# A nanobody against a clostridial RHS repeat protein

The target is an RHS repeat protein from an unclassified Clostridium, possibly a single domain of it. Its site consists mainly of β-strands, with hydrophobic side chains set among polar ones.

Target sequence: MDNQSERVVSYDRDGNVQSSITILPTGEVLVDYNYVYDLNGNRLQKVSSKHKNFYTYDSMNRLREASYDARCESFTYDKVGNRLTKTTNDITINLLRKNEIKY

Starting nanobody (VHH), 121 residues: QVQLVESGGGLVQAGGSLRLSCAASGFTGIILIMAWYRQAPGKEREWVAAIIVDPGITRYADSVKGRFTISRDNAKNTVYLQMNSLKPEDTAVYYCNVKSRNPLGYTDEYWGQGTQVTVSA

This is the structural model for those sequences.
């Protein structure tokens, strides 16, 4: 039943995921998610009938903000590109420690 | 504006063949799925066949598998349904259905007006 559902992923001409589509065991075909990208290939949106997620990027194509249904996350970066802070719904957490390196 | 124009219906004897076409125009987004449905008098509309445009995957209802073939003309946004070995139970109004992704990322669904297929014994 659920084991016979099939997922099909389509791609734009740049090779980015364009849509996720499910084929039900009955043969009915449903669109799960659509994706939207900027010219640099960064994902701007992931959209379904129930959820619309948004993403923005800084000038260096690093994730700046991710907006989910009930949650918004934003990030800052140090000079070498490590994530420095994460803010979730106005609560900011420092992500780096003196003795910890994230690449 | 988006238009789906169906053609190719008609009257045919059992065992015969028909080819339906659906010409799709006026889309501002990307067509994701093109499909055929049918509805006989007094019955619910039922899915018949679909093509997922990229990468070209086709699927069929069990009642038509092996007899019907869905195909698409990439250059013209036209979908076809080749119906062979037709039976009286294939008698129905056949509808073209298109699902597309609009520029805002939402899926829009469109239906044609239908074309009558009548299969006589």
């Amino acid at each position: 039943m659920d084991n016979q559902s099939e997922r099909v992923v389509s791609y734009d001409r740049d090779g980015n995921v364009q849509s996720s589509i499910t084929i039900l065991p009955t043969g009915e075909v449903l669109v799960d998610y659509n994706y939207v990208y900027d010219l640099n290939g960064n994902r701007l949106q992931k959209v379904s009938s129930k959820h619309k997620n948004f993403y923005t990027y800084d000038s260096m194509n690093r994730l700046r903000e991710a907006s989910y249904d009930a949650r918004c996350e934003s990030f800052t970066y140090d000079k070498v590109g490590n994530r420095l802070t994460k803010t979730t719904n106005d609560i900011t957490i420092n992500l780096l420690r003196k003795n910890e390196i994230k690449y | 504006q988006v238009q789906l124009v169906e053609s190719g219906g008609g009257l045919v004897q059992a065992g015969g063949s028909l080819r339906l076409s659906c010409a799709a125009s006026g889309f501002t987004g990307i067509i994701l799925i093109m499909a055929w449905y049918r509805q006989a008098p007094g019955k619910e509309r039922e899915w018949v066949a679909a093509i997922i445009v990229d990468p070209g995957i086709t699927r069929y209802a069990d009642s038509v598998k092996g007899r019907f073939t869905i195909s698409r003309d990439n250059a013209k946004n036209t979908v076809y349904l080749q119906m062979n070995s037709l039976k009286p139970e294939d008698t129905a109004v056949y509808y073209c259905n298109v699902k597309s992704r609009n520029p805002l990322g939402y899926t829009d669904e469109y239906w044609g007006q239908g074309t009558q297929v009548t299969v006589s014994a």

Numbering runs sequentially along each chain, without an antibody scheme. All structures and effects come from comparing computed models, not from measurement.

At the start, the binder's CDR1 and CDR2 loops cover the target's Val8, Ile21, Ile23, Val29 and Val31, while CDR3 reaches its Gln18, Asn34, Val47 and Lys52. Each trial makes substitutions in the baseline, the best design up to that point.

## Around the hydrophobic patch

The R59Y/K99R variant brings no predicted gain or loss. In CDR2, Tyr59 replaces a salt bridge to the target's Glu6 with a hydrogen bond and still touches its Ile23. In CDR3, Arg99 adds a hydrogen bond to the backbone of the target's Val29. The effects may offset each other, and the baseline stays.

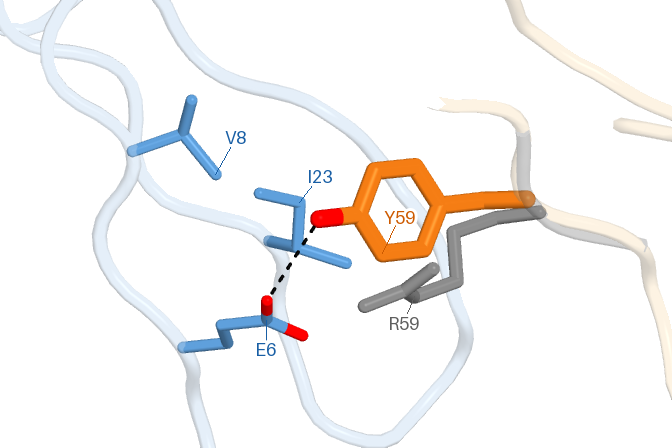
R59Y beside Glu6, Val8 and Ile23, with the old side chain gray, the new one orange and target residues blue. Here and below, any dashes link polar atoms that lie close in one sampled model; only those that persist from model to model count as bonds in the text.

Modelling L32V suggests unchanged binding. The shorter CDR1 side chain only grazes the target's Val31, against which leucine rested. The binder's Ile33 shifts from the target's Ile21 to Val31, perhaps compensating.

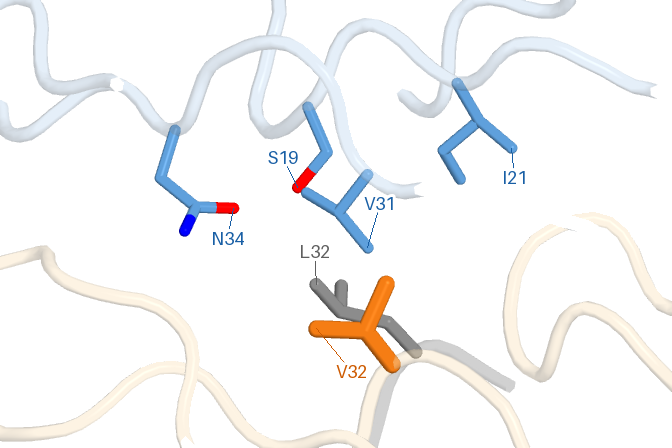
L32V with the target's Ser19, Ile21, Val31 and Asn34.

The conservative CDR2 substitution I52L leaves predicted binding about as it is. Leucine loses the target's Ile23 but keeps its Val8, Ile21 and Val29, so the patch seems to accept another aliphatic side chain of equal size.

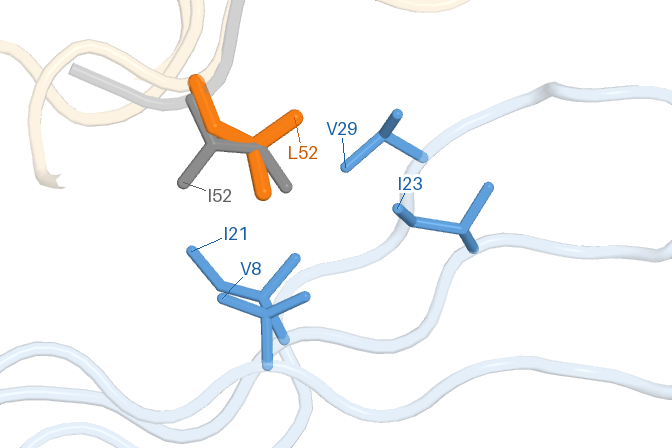
I52L with the target's Val8, Ile21, Ile23 and Val29.

For P55A, the computed verdict is inconsequential. Proline and alanine at this CDR2 position both just brush the target's Val8, leaving little contact to lose.

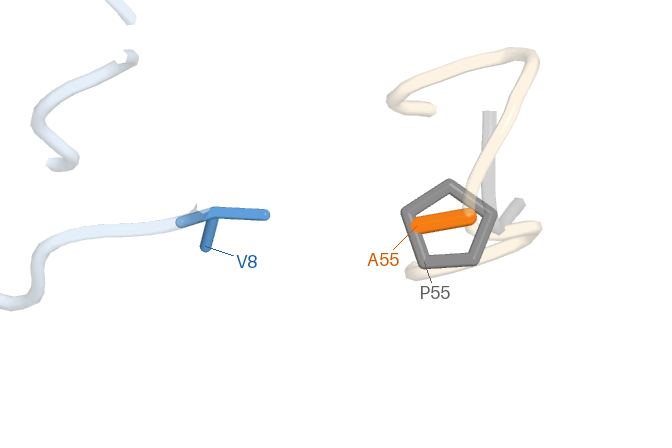
P55A beside the target's Val8.

## Across the CDR loops

The P103I/T107V variant is predicted to bind far worse. The model cannot place it reliably, so its contacts are unknown. In the baseline's CDR3, Pro103 skims the target's Val36, while Thr107 touches its Val31 and hydrogen-bonds to its Asn34. Valine lacks the hydroxyl for that bond, though removing proline could also loosen the loop.

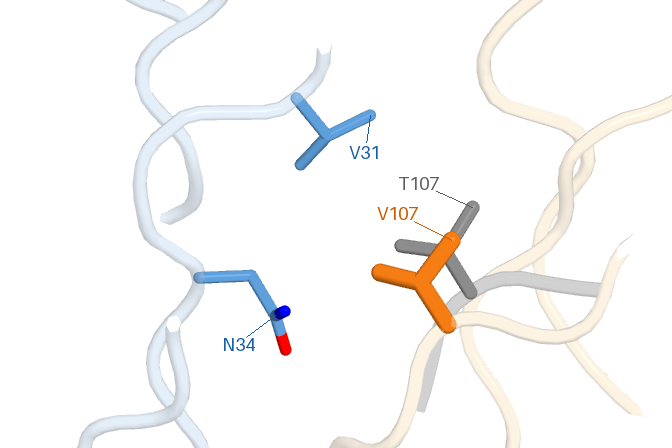
T107V with the target's Val31 and Asn34.

Modelling I33H/I57W suggests poorer binding, with an uncertain pose. The binder's Ile33 in CDR1 normally lies against the target's Ile21 and Val29, and Ile57 in CDR2 against its Val8. A polar ring or a bulky one may fit these hydrophobic spots badly, but the pair cannot be separated.

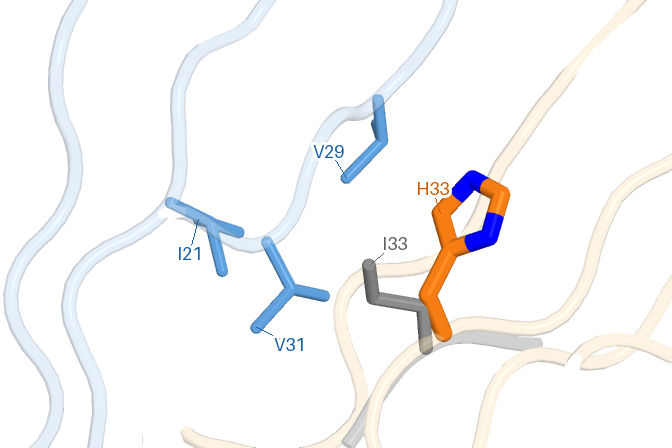
I33H with the target's Ile21, Val29 and Val31.

The aromatic pair I30W/T107F weakens predicted binding and also yields no dependable pose. CDR1's Ile30 has only a glancing contact with the target's Gln18 to lose, whereas phenylalanine at 107 cannot keep the hydrogen bond to its Asn34. Both variants lacking Thr107 suffer, which hints at a role for its hydroxyl without isolating it.

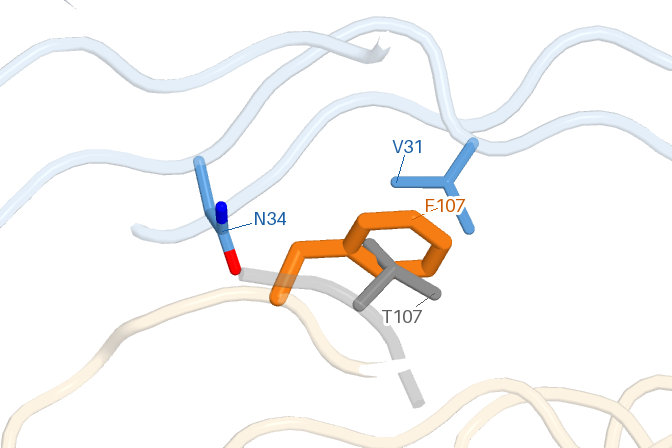
T107F with the target's Val31 and Asn34.

## CDR1 and CDR2 on the strands

For L32Q, the computed verdict is beneficial. Glutamine retains leucine's contact with the target's Val31, and its amide adds hydrogen bonds to the target's Ser19 and Asn34. The binder's Ile33 and Ala50 also gain hydrophobic contacts, but they did so with the neutral L32V too, making the hydrogen bonds the likelier cause. L32Q joins the baseline.

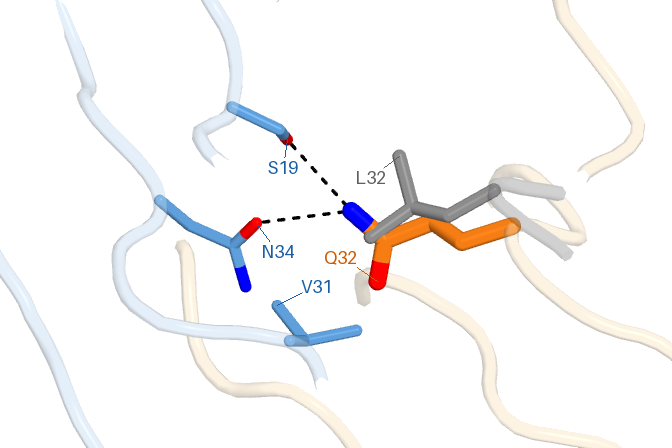
L32Q with the target's Ser19, Val31 and Asn34.

The I33T variant is expected to bind worse and is dropped. In this baseline, the binder's Ile33 spans the target's Val29, Leu30 and Val31. The smaller, more polar threonine reaches only Val29, probably covering too little hydrophobic surface.

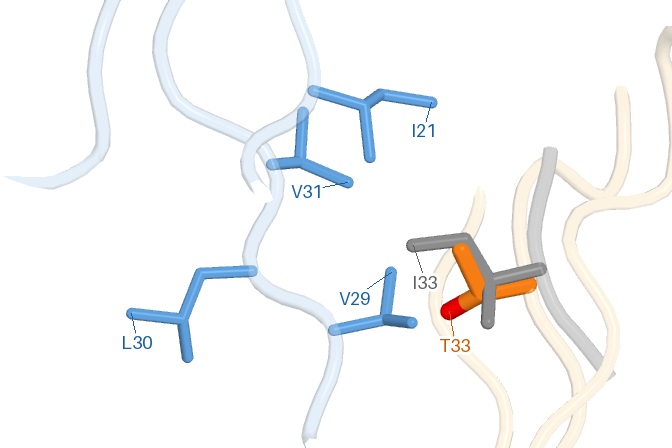
I33T with the target's Ile21, Val29, Leu30 and Val31.

Modelling I52Y suggests much poorer binding. Isoleucine nestles among the target's Val8, Ile21, Ile23 and Val29, but tyrosine keeps only Ile21. The binder's Gln32 also loses its bond to the target's Ser19. Since leucine was tolerated, the large, polar-tipped ring probably disrupts a close fit.

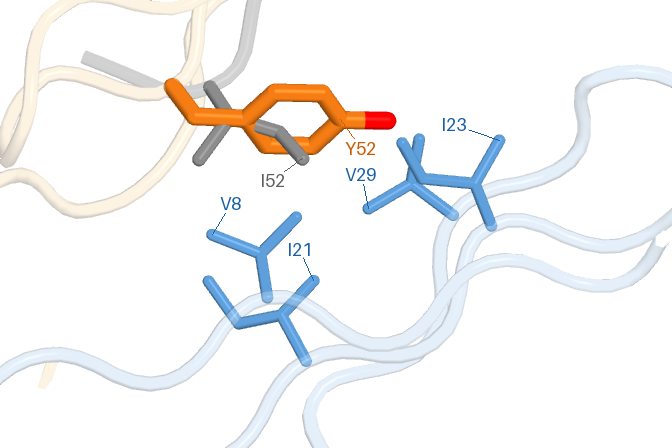
I52Y with the target's Val8, Ile21, Ile23 and Val29.

The bulky CDR1 substitution I33W weakens predicted binding. Despite its size, tryptophan holds only the target's Val29. The binder's Gln32 loses the target's Ser19 and Val31, and framework Tyr37 loses a hydrogen bond to the target's Glu28. With both smaller and larger replacements faring worse, position 33 appears to depend on isoleucine's shape and hydrophobicity.

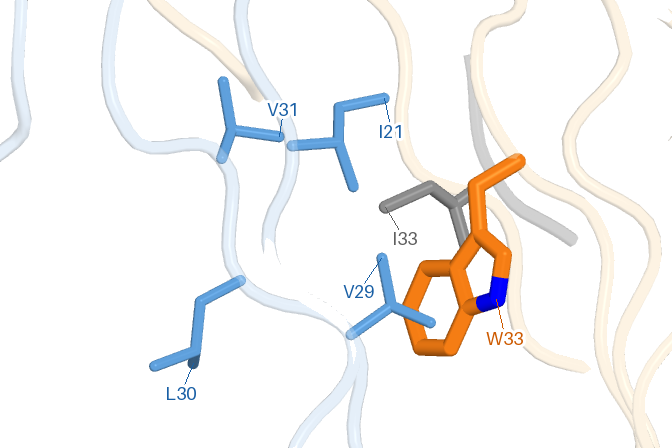
I33W with the target's Ile21, Val29, Leu30 and Val31.

## The CDR3 loop

For Y106F, the computed verdict is neutral. Phenylalanine meets the target's Val47 and Lys52 just as tyrosine does, so the hydroxyl appears dispensable.

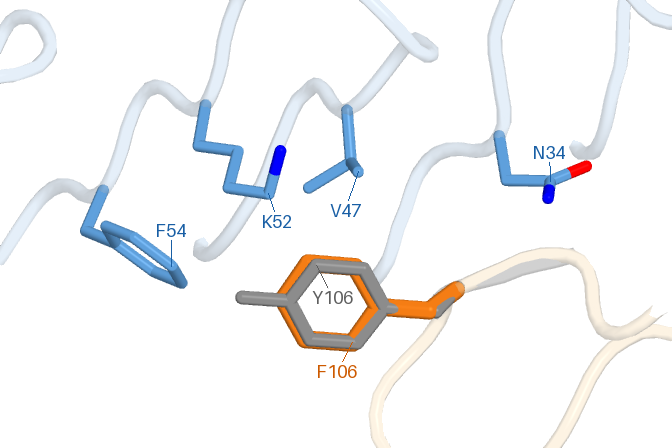
Y106F with the target's Asn34, Val47, Lys52 and Phe54.

The G105A variant is a keeper, predicted to bind better. Alanine preserves the backbone hydrogen bond to the target's Asn34 and sets a methyl group against its Val47. The binder's Arg101 also gains a bond to the backbone of the target's Gln18. The methyl plausibly fills a small gap and steadies the loop. The baseline now carries L32Q/G105A.

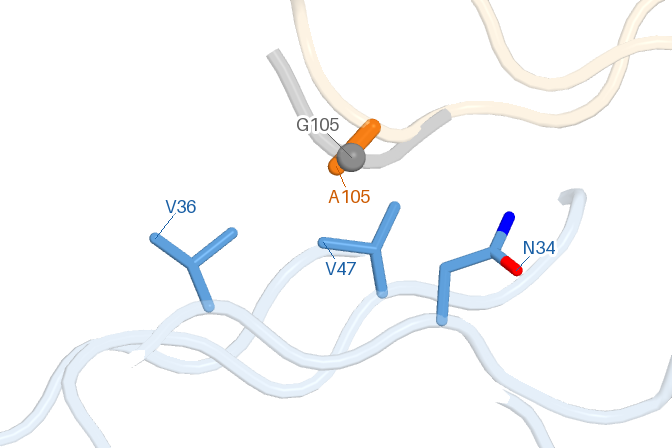
G105A with the target's Asn34, Val36 and Val47.

Modelling K99D/A105G suggests far poorer binding. Restoring glycine gives up the contact with the target's Val47, and the binder's Gln32 and Arg101 lose their bonds to the target's Ser19 and Gln18. The reversal undoes the previous gain. Asp99 may add to the damage by placing a negative charge near the target's Val31, although it is not tested alone.

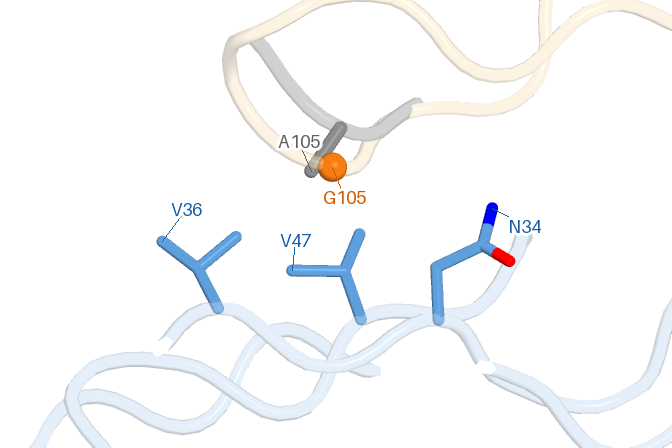
A105G with the target's Asn34, Val36 and Val47.

The ring-removing substitution Y106S leaves predicted binding essentially unchanged. Serine makes only faint contact with the target's Asn34, Val47 and Lys52. The contacts do not explain why losing the ring costs so little.

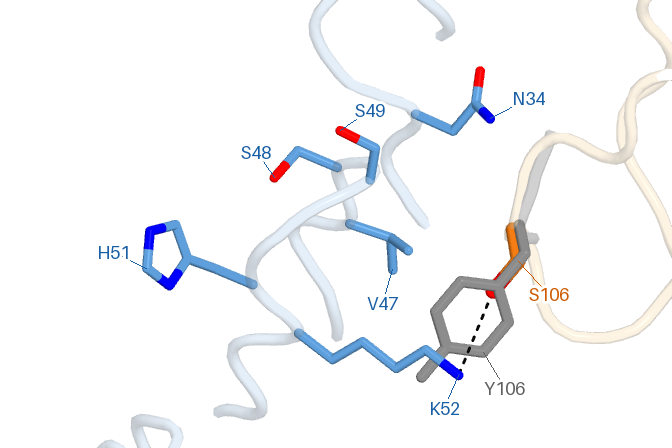
Y106S with the target's Asn34, Val47, Ser48, Ser49, His51 and Lys52.

## CDR2 and its neighbours

For D54N/S100A, the computed verdict is favorable. In CDR2, Asp54 hardly reaches the target's Ser10 and Tyr11. Asn54 settles against Ser10, bonds to it through its own backbone, and hydrogen-bonds to the target's Tyr11 backbone and Gln18. An amide can donate hydrogen bonds where a carboxylate only accepts them, which may suit this polar spot. Position 100 in CDR3 has no lasting target contact either way, but an indirect effect remains possible. Both substitutions enter the baseline.

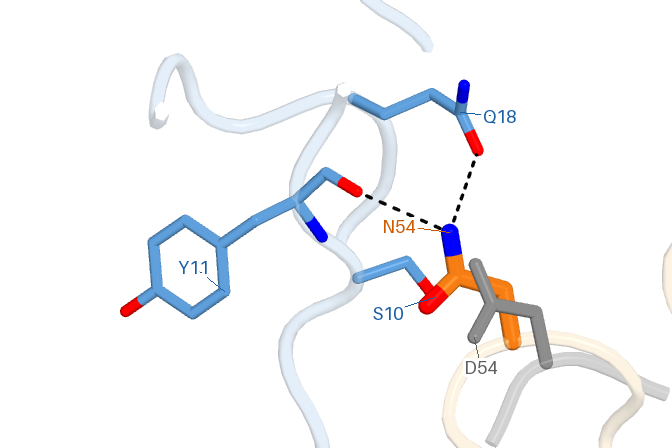
D54N with the target's Ser10, Tyr11 and Gln18.

The A50I variant is predicted neither to gain nor to lose. Isoleucine firms up a marginal CDR2 contact with the target's Val29, but the binder's Ile33 loses the target's Val31, and Tyr37 loses its Glu28. The extra bulk seems merely to trade contacts.

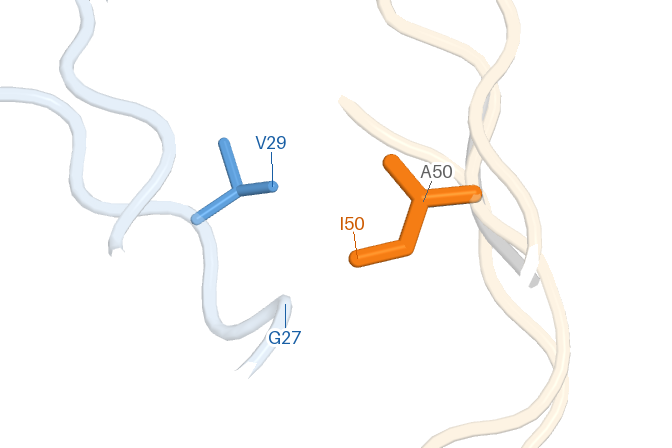
A50I with the target's Gly27 and Val29.

Modelling P55F/Y106H suggests poorer binding. Phe55 extends from the target's Val8 to its Val9 and Ser10, yet the binder's Asn54 loses its bonds to Ser10 and Tyr11, and Ile52 loses Val8. His106 keeps the target's Val47 but not its Lys52. Because position 106 tolerated serine, crowding in CDR2 is the likelier, though unproven, explanation.

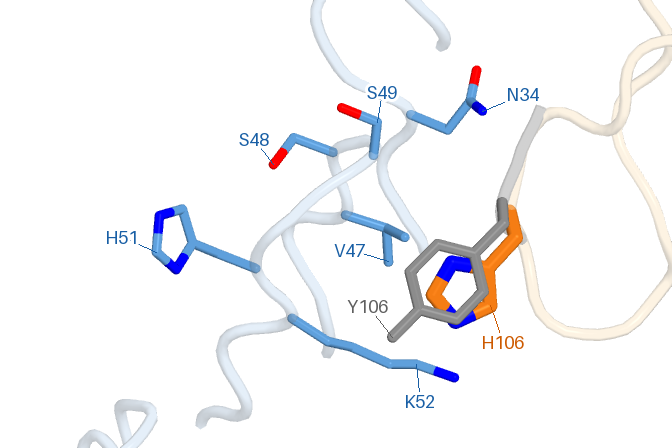
Y106H with the target's Asn34, Val47, Ser48, Ser49, His51 and Lys52.

## The whole interface

The best design overall carries L32Q/D54N/S100A/G105A. It is predicted to bind far better than the starting nanobody, with moderate confidence in the modelled interface.

Final sequence: QVQLVESGGGLVQAGGSLRLSCAASGFTGIIQIMAWYRQAPGKEREWVAAIIVNPGITRYADSVKGRFTISRDNAKNTVYLQMNSLKPEDTAVYYCNVKARNPLAYTDEYWGQGTQVTVSA

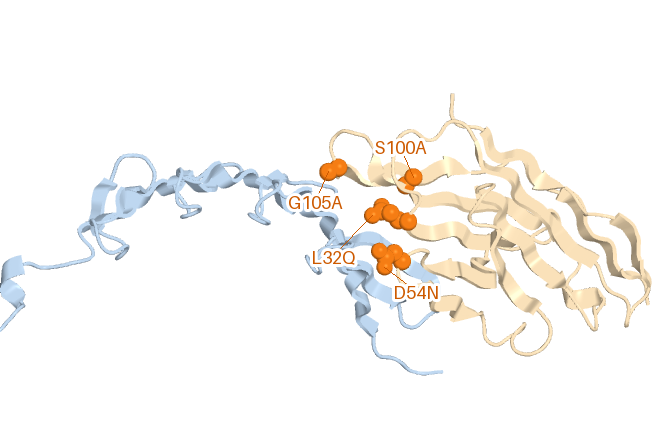
The final complex, with the target pale blue, the binder pale orange and side chains that differ from the start as orange spheres.

The predictions favor a binder with medium-sized aliphatic side chains over the target's hydrophobic patch: isoleucine at 33 against Val29 and Val31, and isoleucine or leucine at 52 among Val8, Ile21 and Val29. Around that patch they favor neutral amides, with glutamine at 32 reaching the target's Ser19 and Asn34 and, probably, asparagine at 54 reaching its Ser10, Tyr11 and Gln18.

In CDR3, they favor alanine over glycine at 105, against the target's Val47, and tentatively support keeping Thr107 for its bond to the target's Asn34. Binder position 106 tolerates phenylalanine or serine, and position 50 accepts isoleucine without benefit.

The models argue against large rings at binder positions 33 and 52 and against threonine at 33. On evidence from paired substitutions only, they also discourage a negative charge at 99 and a bulky ring at 55. Added contact appears to help most when it leaves the neighbouring hydrogen bonds and hydrophobic fit intact.